Researcher: The target is the UPF0102 protein B0I27_10273 from Bacteroidota.

Target sequence: MALHNQLGKYGEELAADYLRDSGFRIIAMNWTFGKAEVDIIASIDRYIVFVEVKTRSGTEFGLPEDFVSPSKQKRLQWAAEGYIYQHDYRGEVRFDIVSVLFDERGKYRINHIEDAFWG

Starting minibinder: DDEFEQFFRIIMAPINTLRRKAEAAGLGSIADAAEKLAESLEKARESGSLEELEQYFQSLLNLYEEFRRQQ

Here is the predicted structure of the unmutated complex.
């Protein structure tokens, strides 16, 4: 497995730990619906939260780390509709971004953007 | 070289964190495995091989999953 894929998987595990420590219950990781993949599905309060994990290493400069393209947003919204249908879910949904940034010393920082976009 | 050292640190730092967390949780076998993994990775540092780091990163991921399952 290539190092960048392994870093992404590690970033997802760190994001899940962060969410658990923040009071979320993890429902699923790497959940798929058609061509869409959801990194983490979690619940908190009366929300089911679909989480996109962004993992980066190296410089902290450049485009905002939390950006999710319009096409990716539409795919995540489609996946959420699939989840709602499959589970007959009738509650609220939310889309969050969790950014994991590794520095050159191997340390990381978490940036959690709640309710990052709306469908 | 710089890429090798960056990934080496990205792998090594969490191995040490996992060892400490496993010790605190009373999970001695996981803590011992983490310690041995860190020792092996330190020896592998001499190679400078990114490909060799992949096996250690996979071992870390596996051990991290095992730790989480026992929480």
């Amino acid at each position: 497995m290539a190092l960048h894929n392994q870093l992404g998987k590690y970033g997802e595990e760190l994001a899940a730990d962060y969410l658990r420590d923040s009071g979320f219950r993890i429902i699923a990781m790497n959940w798929t619906f058609g061509k869409a993949e959801v990194d983490i599905i979690a619940s908190i309060d009366r929300y089911i939260v679909f989480v996109e994990v962004k993992t980066r290493s190296g410089t902290e400069f450049g485009l905002p780390e939390d950006f999710v393209s319009p096409s990716k947003q539409k795919r995540l919204q489609w996946a959420a509709e699939g989840y709602i249908y499959q589970h007959d879910y009738r509650g609220e949904v939310r889309f969050d971004i969790v950014s994991v940034l590794f520095d050159e010393r191997g340390k990381y920082r978490i940036n959690h953007i709640e309710d990052a976009f709306w469908g | 070289d710089d890429e090798f050292e960056q990934f080496f640190r990205i792998i090594m730092a969490p191995i040490n964190t996992l060892r400490r967390k496993a010790e605190a949780a009373g999970l001695g076998s996981i803590a011992d495995a983490a310690e041995k993994l860190a020792e092996s990775l330190e020896k592998a540092r001499e190679s400078g091989s990114l490909e060799e780091l992949e096996q250690y990163f996979q071992s870390l991921l596996n051990l991290y999953e095992e730790f989480r399952r026992q929480q």

Modeller: All structures and binding outcomes here are computational estimates, and none has been measured.

Researcher: The first step is F7Y, in the binder's first helix, where F7 lies against target L3, H4 and L7. What happens?

Modeller: It ranks higher and becomes the template, the design that subsequent substitutions build on. Y7 keeps L3 and L7 but loses H4. The ring preserves the hydrophobic packing, though the contacts don't explain the gain.

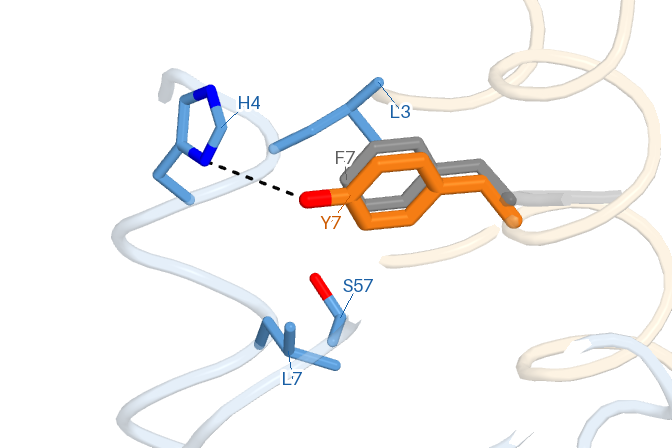
Binder F7Y, with the old side chain gray, the new one orange, and target L3, H4, L7 and S57 blue. Here and below, any dashes link polar atoms that lie close in one sampled model; only those that persist from model to model count as bonds in the text.

Researcher: What about P14Y+L53V? Binder P14 rests on target Y10, while L53, in helix 3, grazes target L3.

Modeller: The pair ranks far lower, so the template stays. The binder cannot be placed reliably. Tyrosine may be too bulky beside target Y10, but the valine could also be responsible.

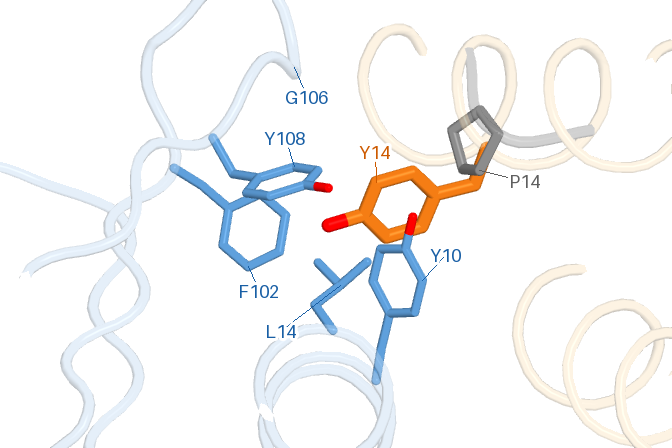
P14Y overlaid on the template's pose, near target Y10, L14 and F102.

Researcher: And R9Q+R68F? In helix 1, R9 contacts target R105. In helix 3, R68 forms a salt bridge with target E13 and lies against the like-charged R20.

Modeller: This is predicted to impair binding severely. No dependable pose emerges. Phenylalanine cannot keep the salt bridge, which may matter, but both arginines change at once.

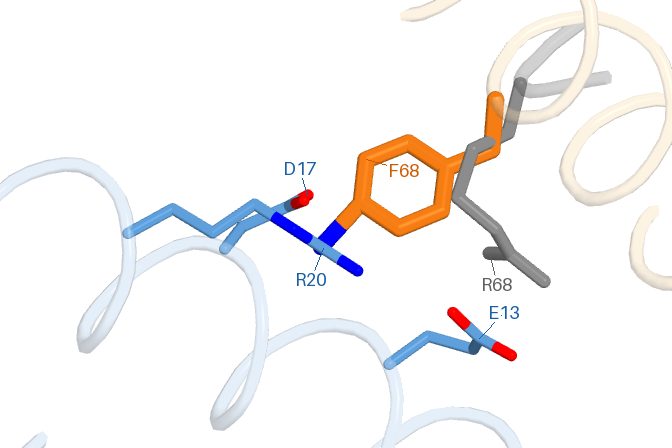
R68F beside target E13, D17 and R20.

Researcher: How does I10V+R68H fare? Binder I10, in helix 1, sits against target L7, F102 and G106, and R68 pairs with target E13.

Modeller: It also ranks far lower, with no trustworthy placement. Histidine is shorter than arginine and mostly neutral, so losing the charge pair is again a possible cause, though it isn't isolated.

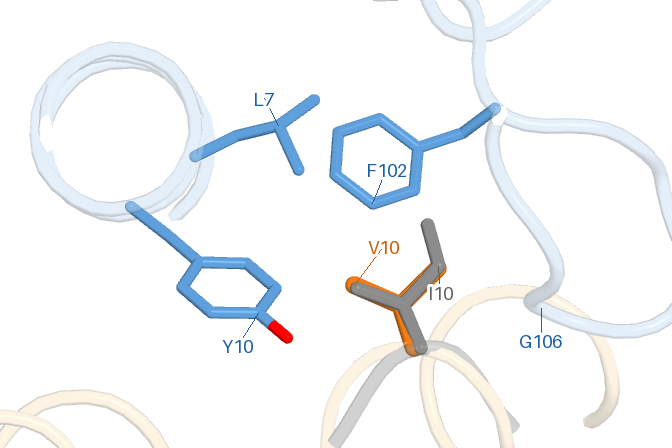
I10V superimposed on the template's pose, among target L7, Y10, F102 and G106.

Researcher: Binder L61, in helix 3, touches target Q6, K9 and Y10. What does L61F do?

Modeller: It is predicted to weaken binding and is dropped. Its contacts are uncertain, but the larger ring may fit poorly among the surrounding side chains.

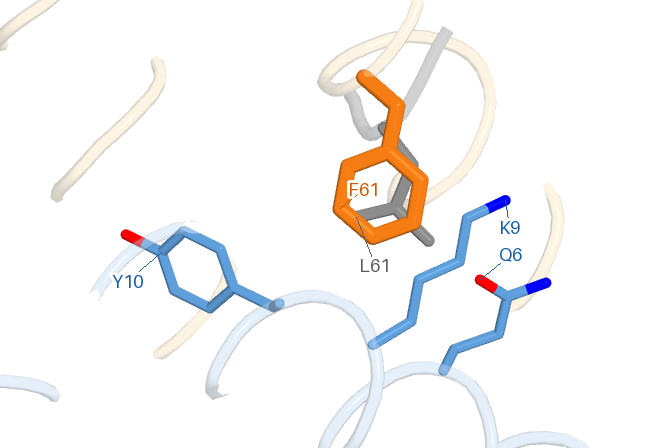
L61F next to target Q6, K9 and Y10.

Researcher: Next is Q6F+E54Q. Binder Q6, in helix 1, touches target E104. Binder E54, in helix 3, meets target L3 and makes a backbone hydrogen bond to target Q6.

Modeller: Together they are predicted to improve binding, and both enter the template. F6 keeps E104 and adds target S57, while Q54 retains the glutamate's contacts. The ring may cover more surface, and shedding a negative charge may suit a site with several acidic residues. Neither can take the credit alone.

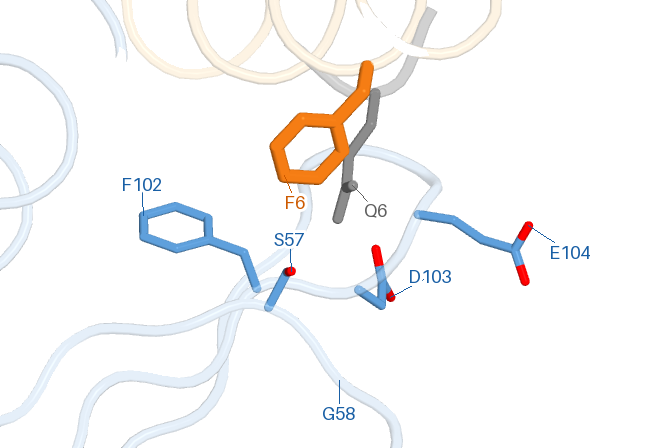
Binder Q6F near target S57, F102 and E104.

Researcher: What of I10L+L61E? Binder I10 contacts target L7, F102 and G106, and L61 contacts target Q6, K9 and Y10.

Modeller: That ranks far below the template, and the binder's position is unresolved. Putting a charge against the target Y10 ring could be costly, as could reshaping the side chain at binder position 10.

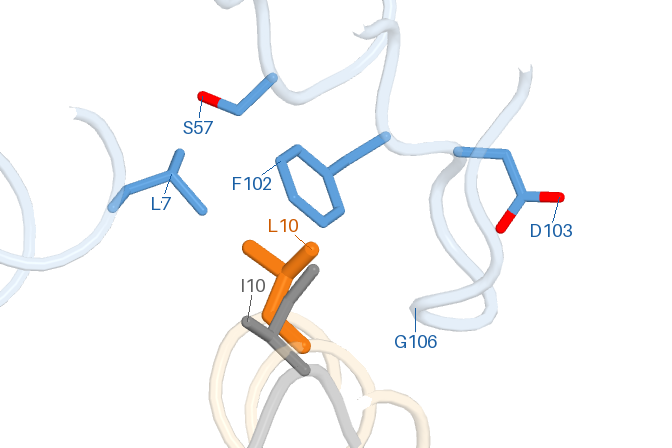
I10L with target L7, S57, F102 and G106.

Researcher: And I10L+F57V? Besides the same isoleucine, this replaces a helix 3 ring lying across target Q6, L7 and Y10.

Modeller: It is predicted to weaken binding greatly, and gives no reliable pose. Valine probably leaves a gap where the ring was. However, I10L is common to this step and the previous one, so it could account for both losses.

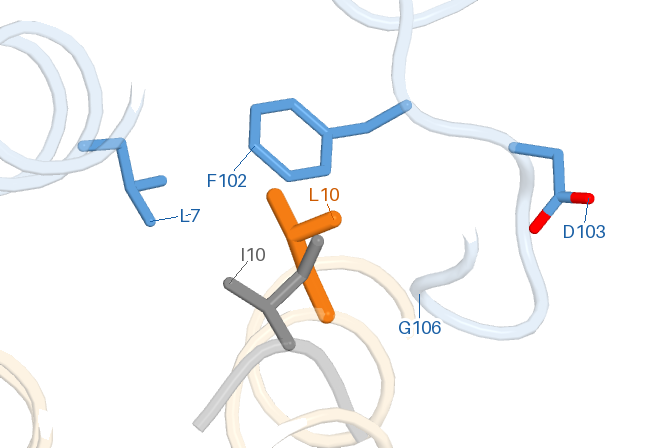
I10L beside target L7, F102, D103 and G106.

Researcher: How about R9Q+Q58K? Binder R9 hydrogen-bonds to the backbone of target E104 and leans on R105. Q58, in helix 3, only brushes target Q6.

Modeller: The pair ranks lower and is set aside. Q9 merely skims target E104, R105 and G106, and K58 remains marginal. The likely cost is the arginine's reach and hydrogen bond to that loop, although the lysine may contribute.

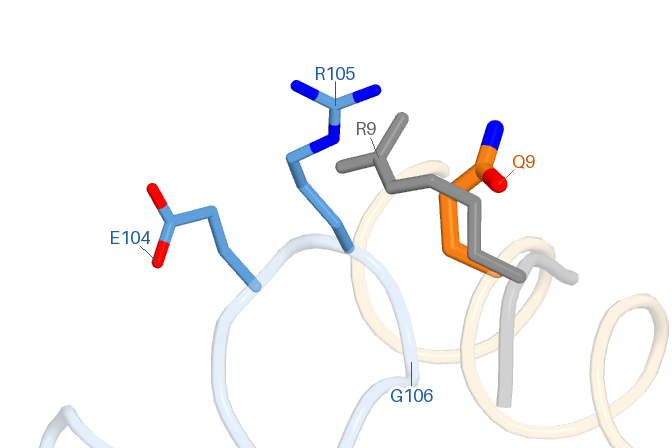
R9Q by target E104, R105 and G106.

Researcher: Binder Y64, in helix 3, lies against target Y10. What comes of Y64R?

Modeller: It is predicted to strengthen binding greatly, and it joins the template. R64 still touches Y10 and adds salt bridges to target E13 and D17. Elsewhere, binder L53 gains packing with target L3. Arginine probably suits this spot because its long stem covers the ring while its charged tip reaches two acids a helical turn apart.

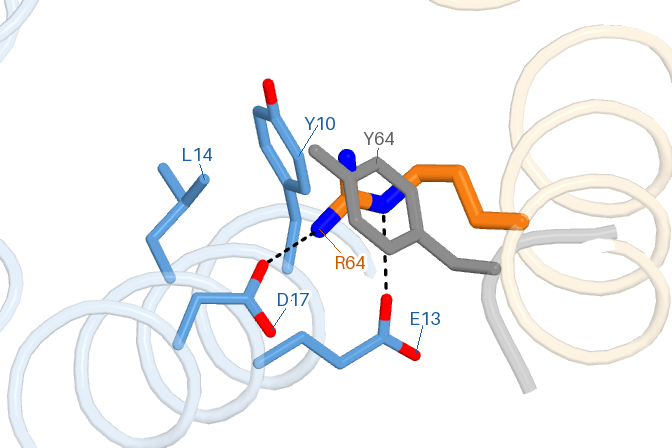
Y64R with target Y10, E13, L14 and D17.

Researcher: And Q54S? Binder Q54 touches target L3 and has the backbone hydrogen bond to target Q6.

Modeller: The ranking is essentially unchanged, so Q54 stays. Serine keeps both contacts, and it and binder Q58 each gain a hydrogen bond to target Q6. Binder R68 also settles against target E13 and away from R20. Exposed hydrogen bonds may add little because they replace bonds to water.

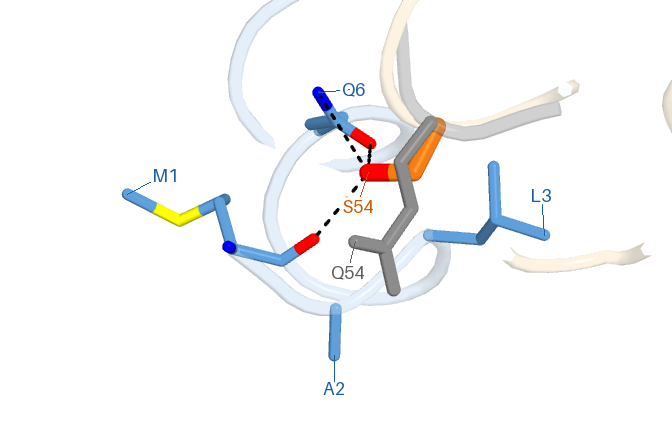
Q54S near target M1, A2, L3 and Q6.

Researcher: What does L61F do on this template, where the leucine contacts target K9 and Y10?

Modeller: Here it ranks far lower. F61 reaches target Q6 and E13 as well as K9 and Y10, so wider contact need not mean a better fit. The ring may crowd this part of the interface.

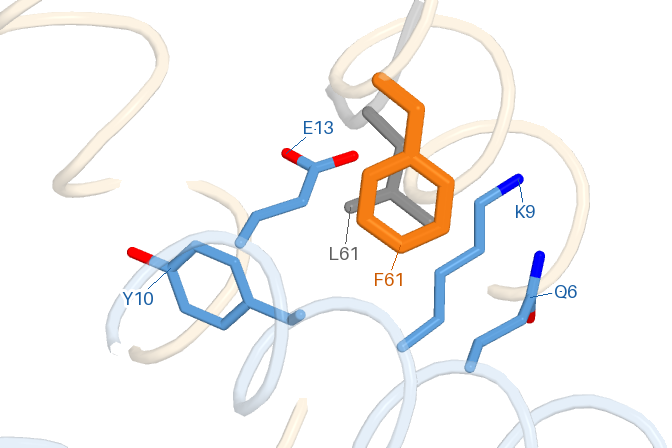
L61F among target Q6, K9, Y10 and E13.

Researcher: Then L53H+Q54Y? Both binder residues sit against target L3, and Q54 also has its backbone bond to target Q6.

Modeller: The combination is predicted to impair binding sharply and is discarded. Its pose is too uncertain to read. Polar histidine may suit the target leucine poorly, or tyrosine may be too large.

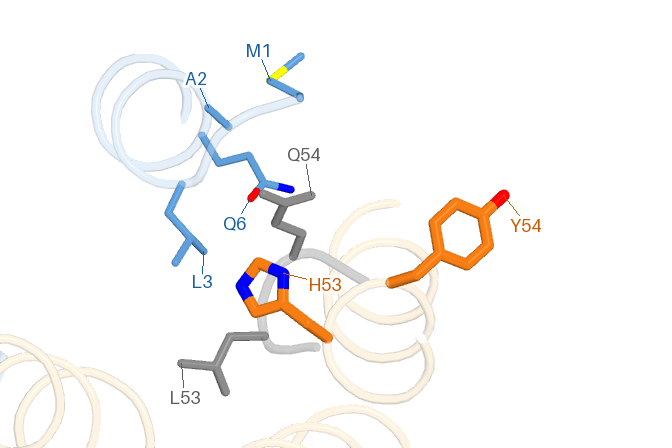
L53H+Q54Y laid over the template's pose, near target M1, A2, L3 and Q6.

Researcher: What about I10V+P14G? Binder I10 now contacts target L7, Y10, F102 and G106, and P14 rests on target Y10.

Modeller: This ranks higher and becomes the template. V10 keeps those partners except L7, G14 hardly reaches Y10, and binder F6 loses target E104. The contacts don't explain the gain, though removing a helical proline may let helix 1 settle better. Since valine is tolerated here, R68H looks the likelier cause of the earlier I10V+R68H loss, with the caveat that the backgrounds differ.

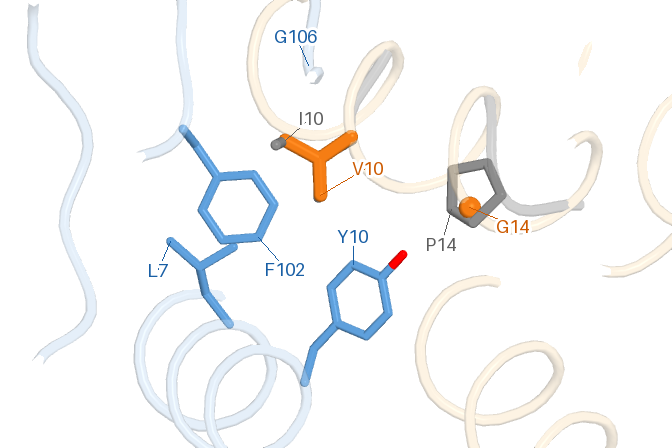
I10V+P14G with target L7, Y10, F102 and G106.

Researcher: Binder L61 now touches only target Y10. How does L61F fare in this setting?

Modeller: It is predicted to weaken binding substantially, and no clear pose results. The smaller residues in helix 1 apparently don't make room for the ring.

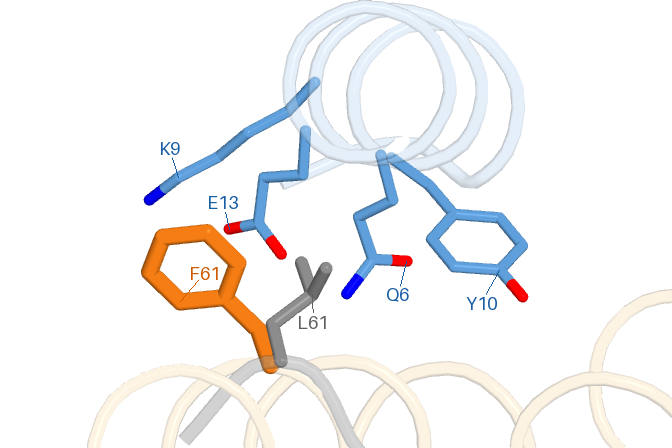
L61F overlaid on the template's pose, beside target Q6, K9, Y10 and E13.

Researcher: And L60F+L61F? Both of these helix 3 leucines lie against target Y10.

Modeller: The pair ranks about level with the template, which is kept. F60 holds on to Y10, and F61 touches target Q6, K9, Y10 and E13. Binder V10 gains target L7, while R68 loses its salt bridge to E13. Given how L61F fares alone on this template, L60F seems to offset its penalty, perhaps by shifting how the helix sits.

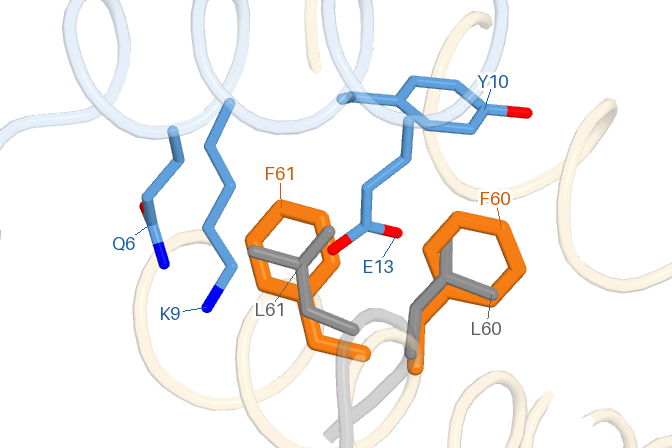
L60F+L61F near target Q6, K9, Y10 and E13.

Researcher: Which design is best overall?

Modeller: The one carrying Q6F+F7Y+I10V+P14G+E54Q+Y64R. It ranks far higher than the start, and its interface is predicted with confidence.

Final sequence: DDEFEFYFRVIMAGINTLRRKAEAAGLGSIADAAEKLAESLEKARESGSLEELQQYFQSLLNLREEFRRQQ

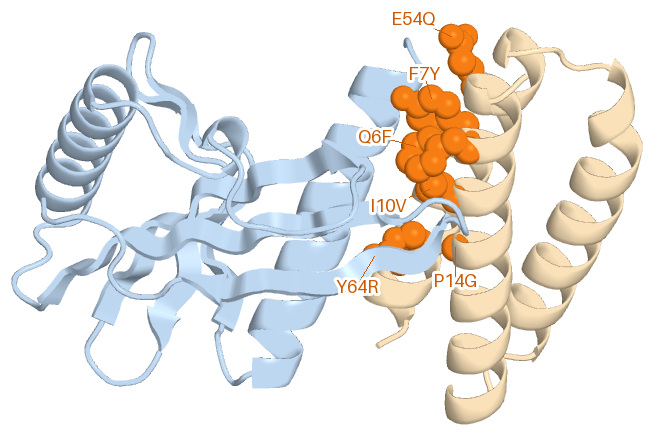
The whole final complex, with the target pale blue, the binder pale orange, and side chains that differ from the start as orange spheres.

Researcher: So what does this target want from a binder?

Modeller: The predictions favor hydrophobic cover over target L3, L7, Y10 and F102, with positive charge facing E13 and D17. In binder helix 3, aromatic F57 spans target L3, Q6, L7 and Y10. Leucines 50 and 53 cover L3, and leucines 60 and 61 cover Y10. Arginine at 64 gives the clearest single gain, and glutamine or serine serves about equally at 54.

In helix 1, they favor aromatic rings at 6 and 7, with F6 against target L7, S57 and F102, and Y7 against L3 and L7. Compact valine at 10 is favored together with glycine at 14.

They also favor keeping binder R9 for the target E104 backbone and R68 for E13, though that evidence comes from paired substitutions. The clearest thing to avoid is phenylalanine at 61 without L60F. Also disfavored, but seen only in pairs, are leucine at 10, tyrosine at 14 or 54, valine or histidine at 53, valine at 57 and glutamate at 61.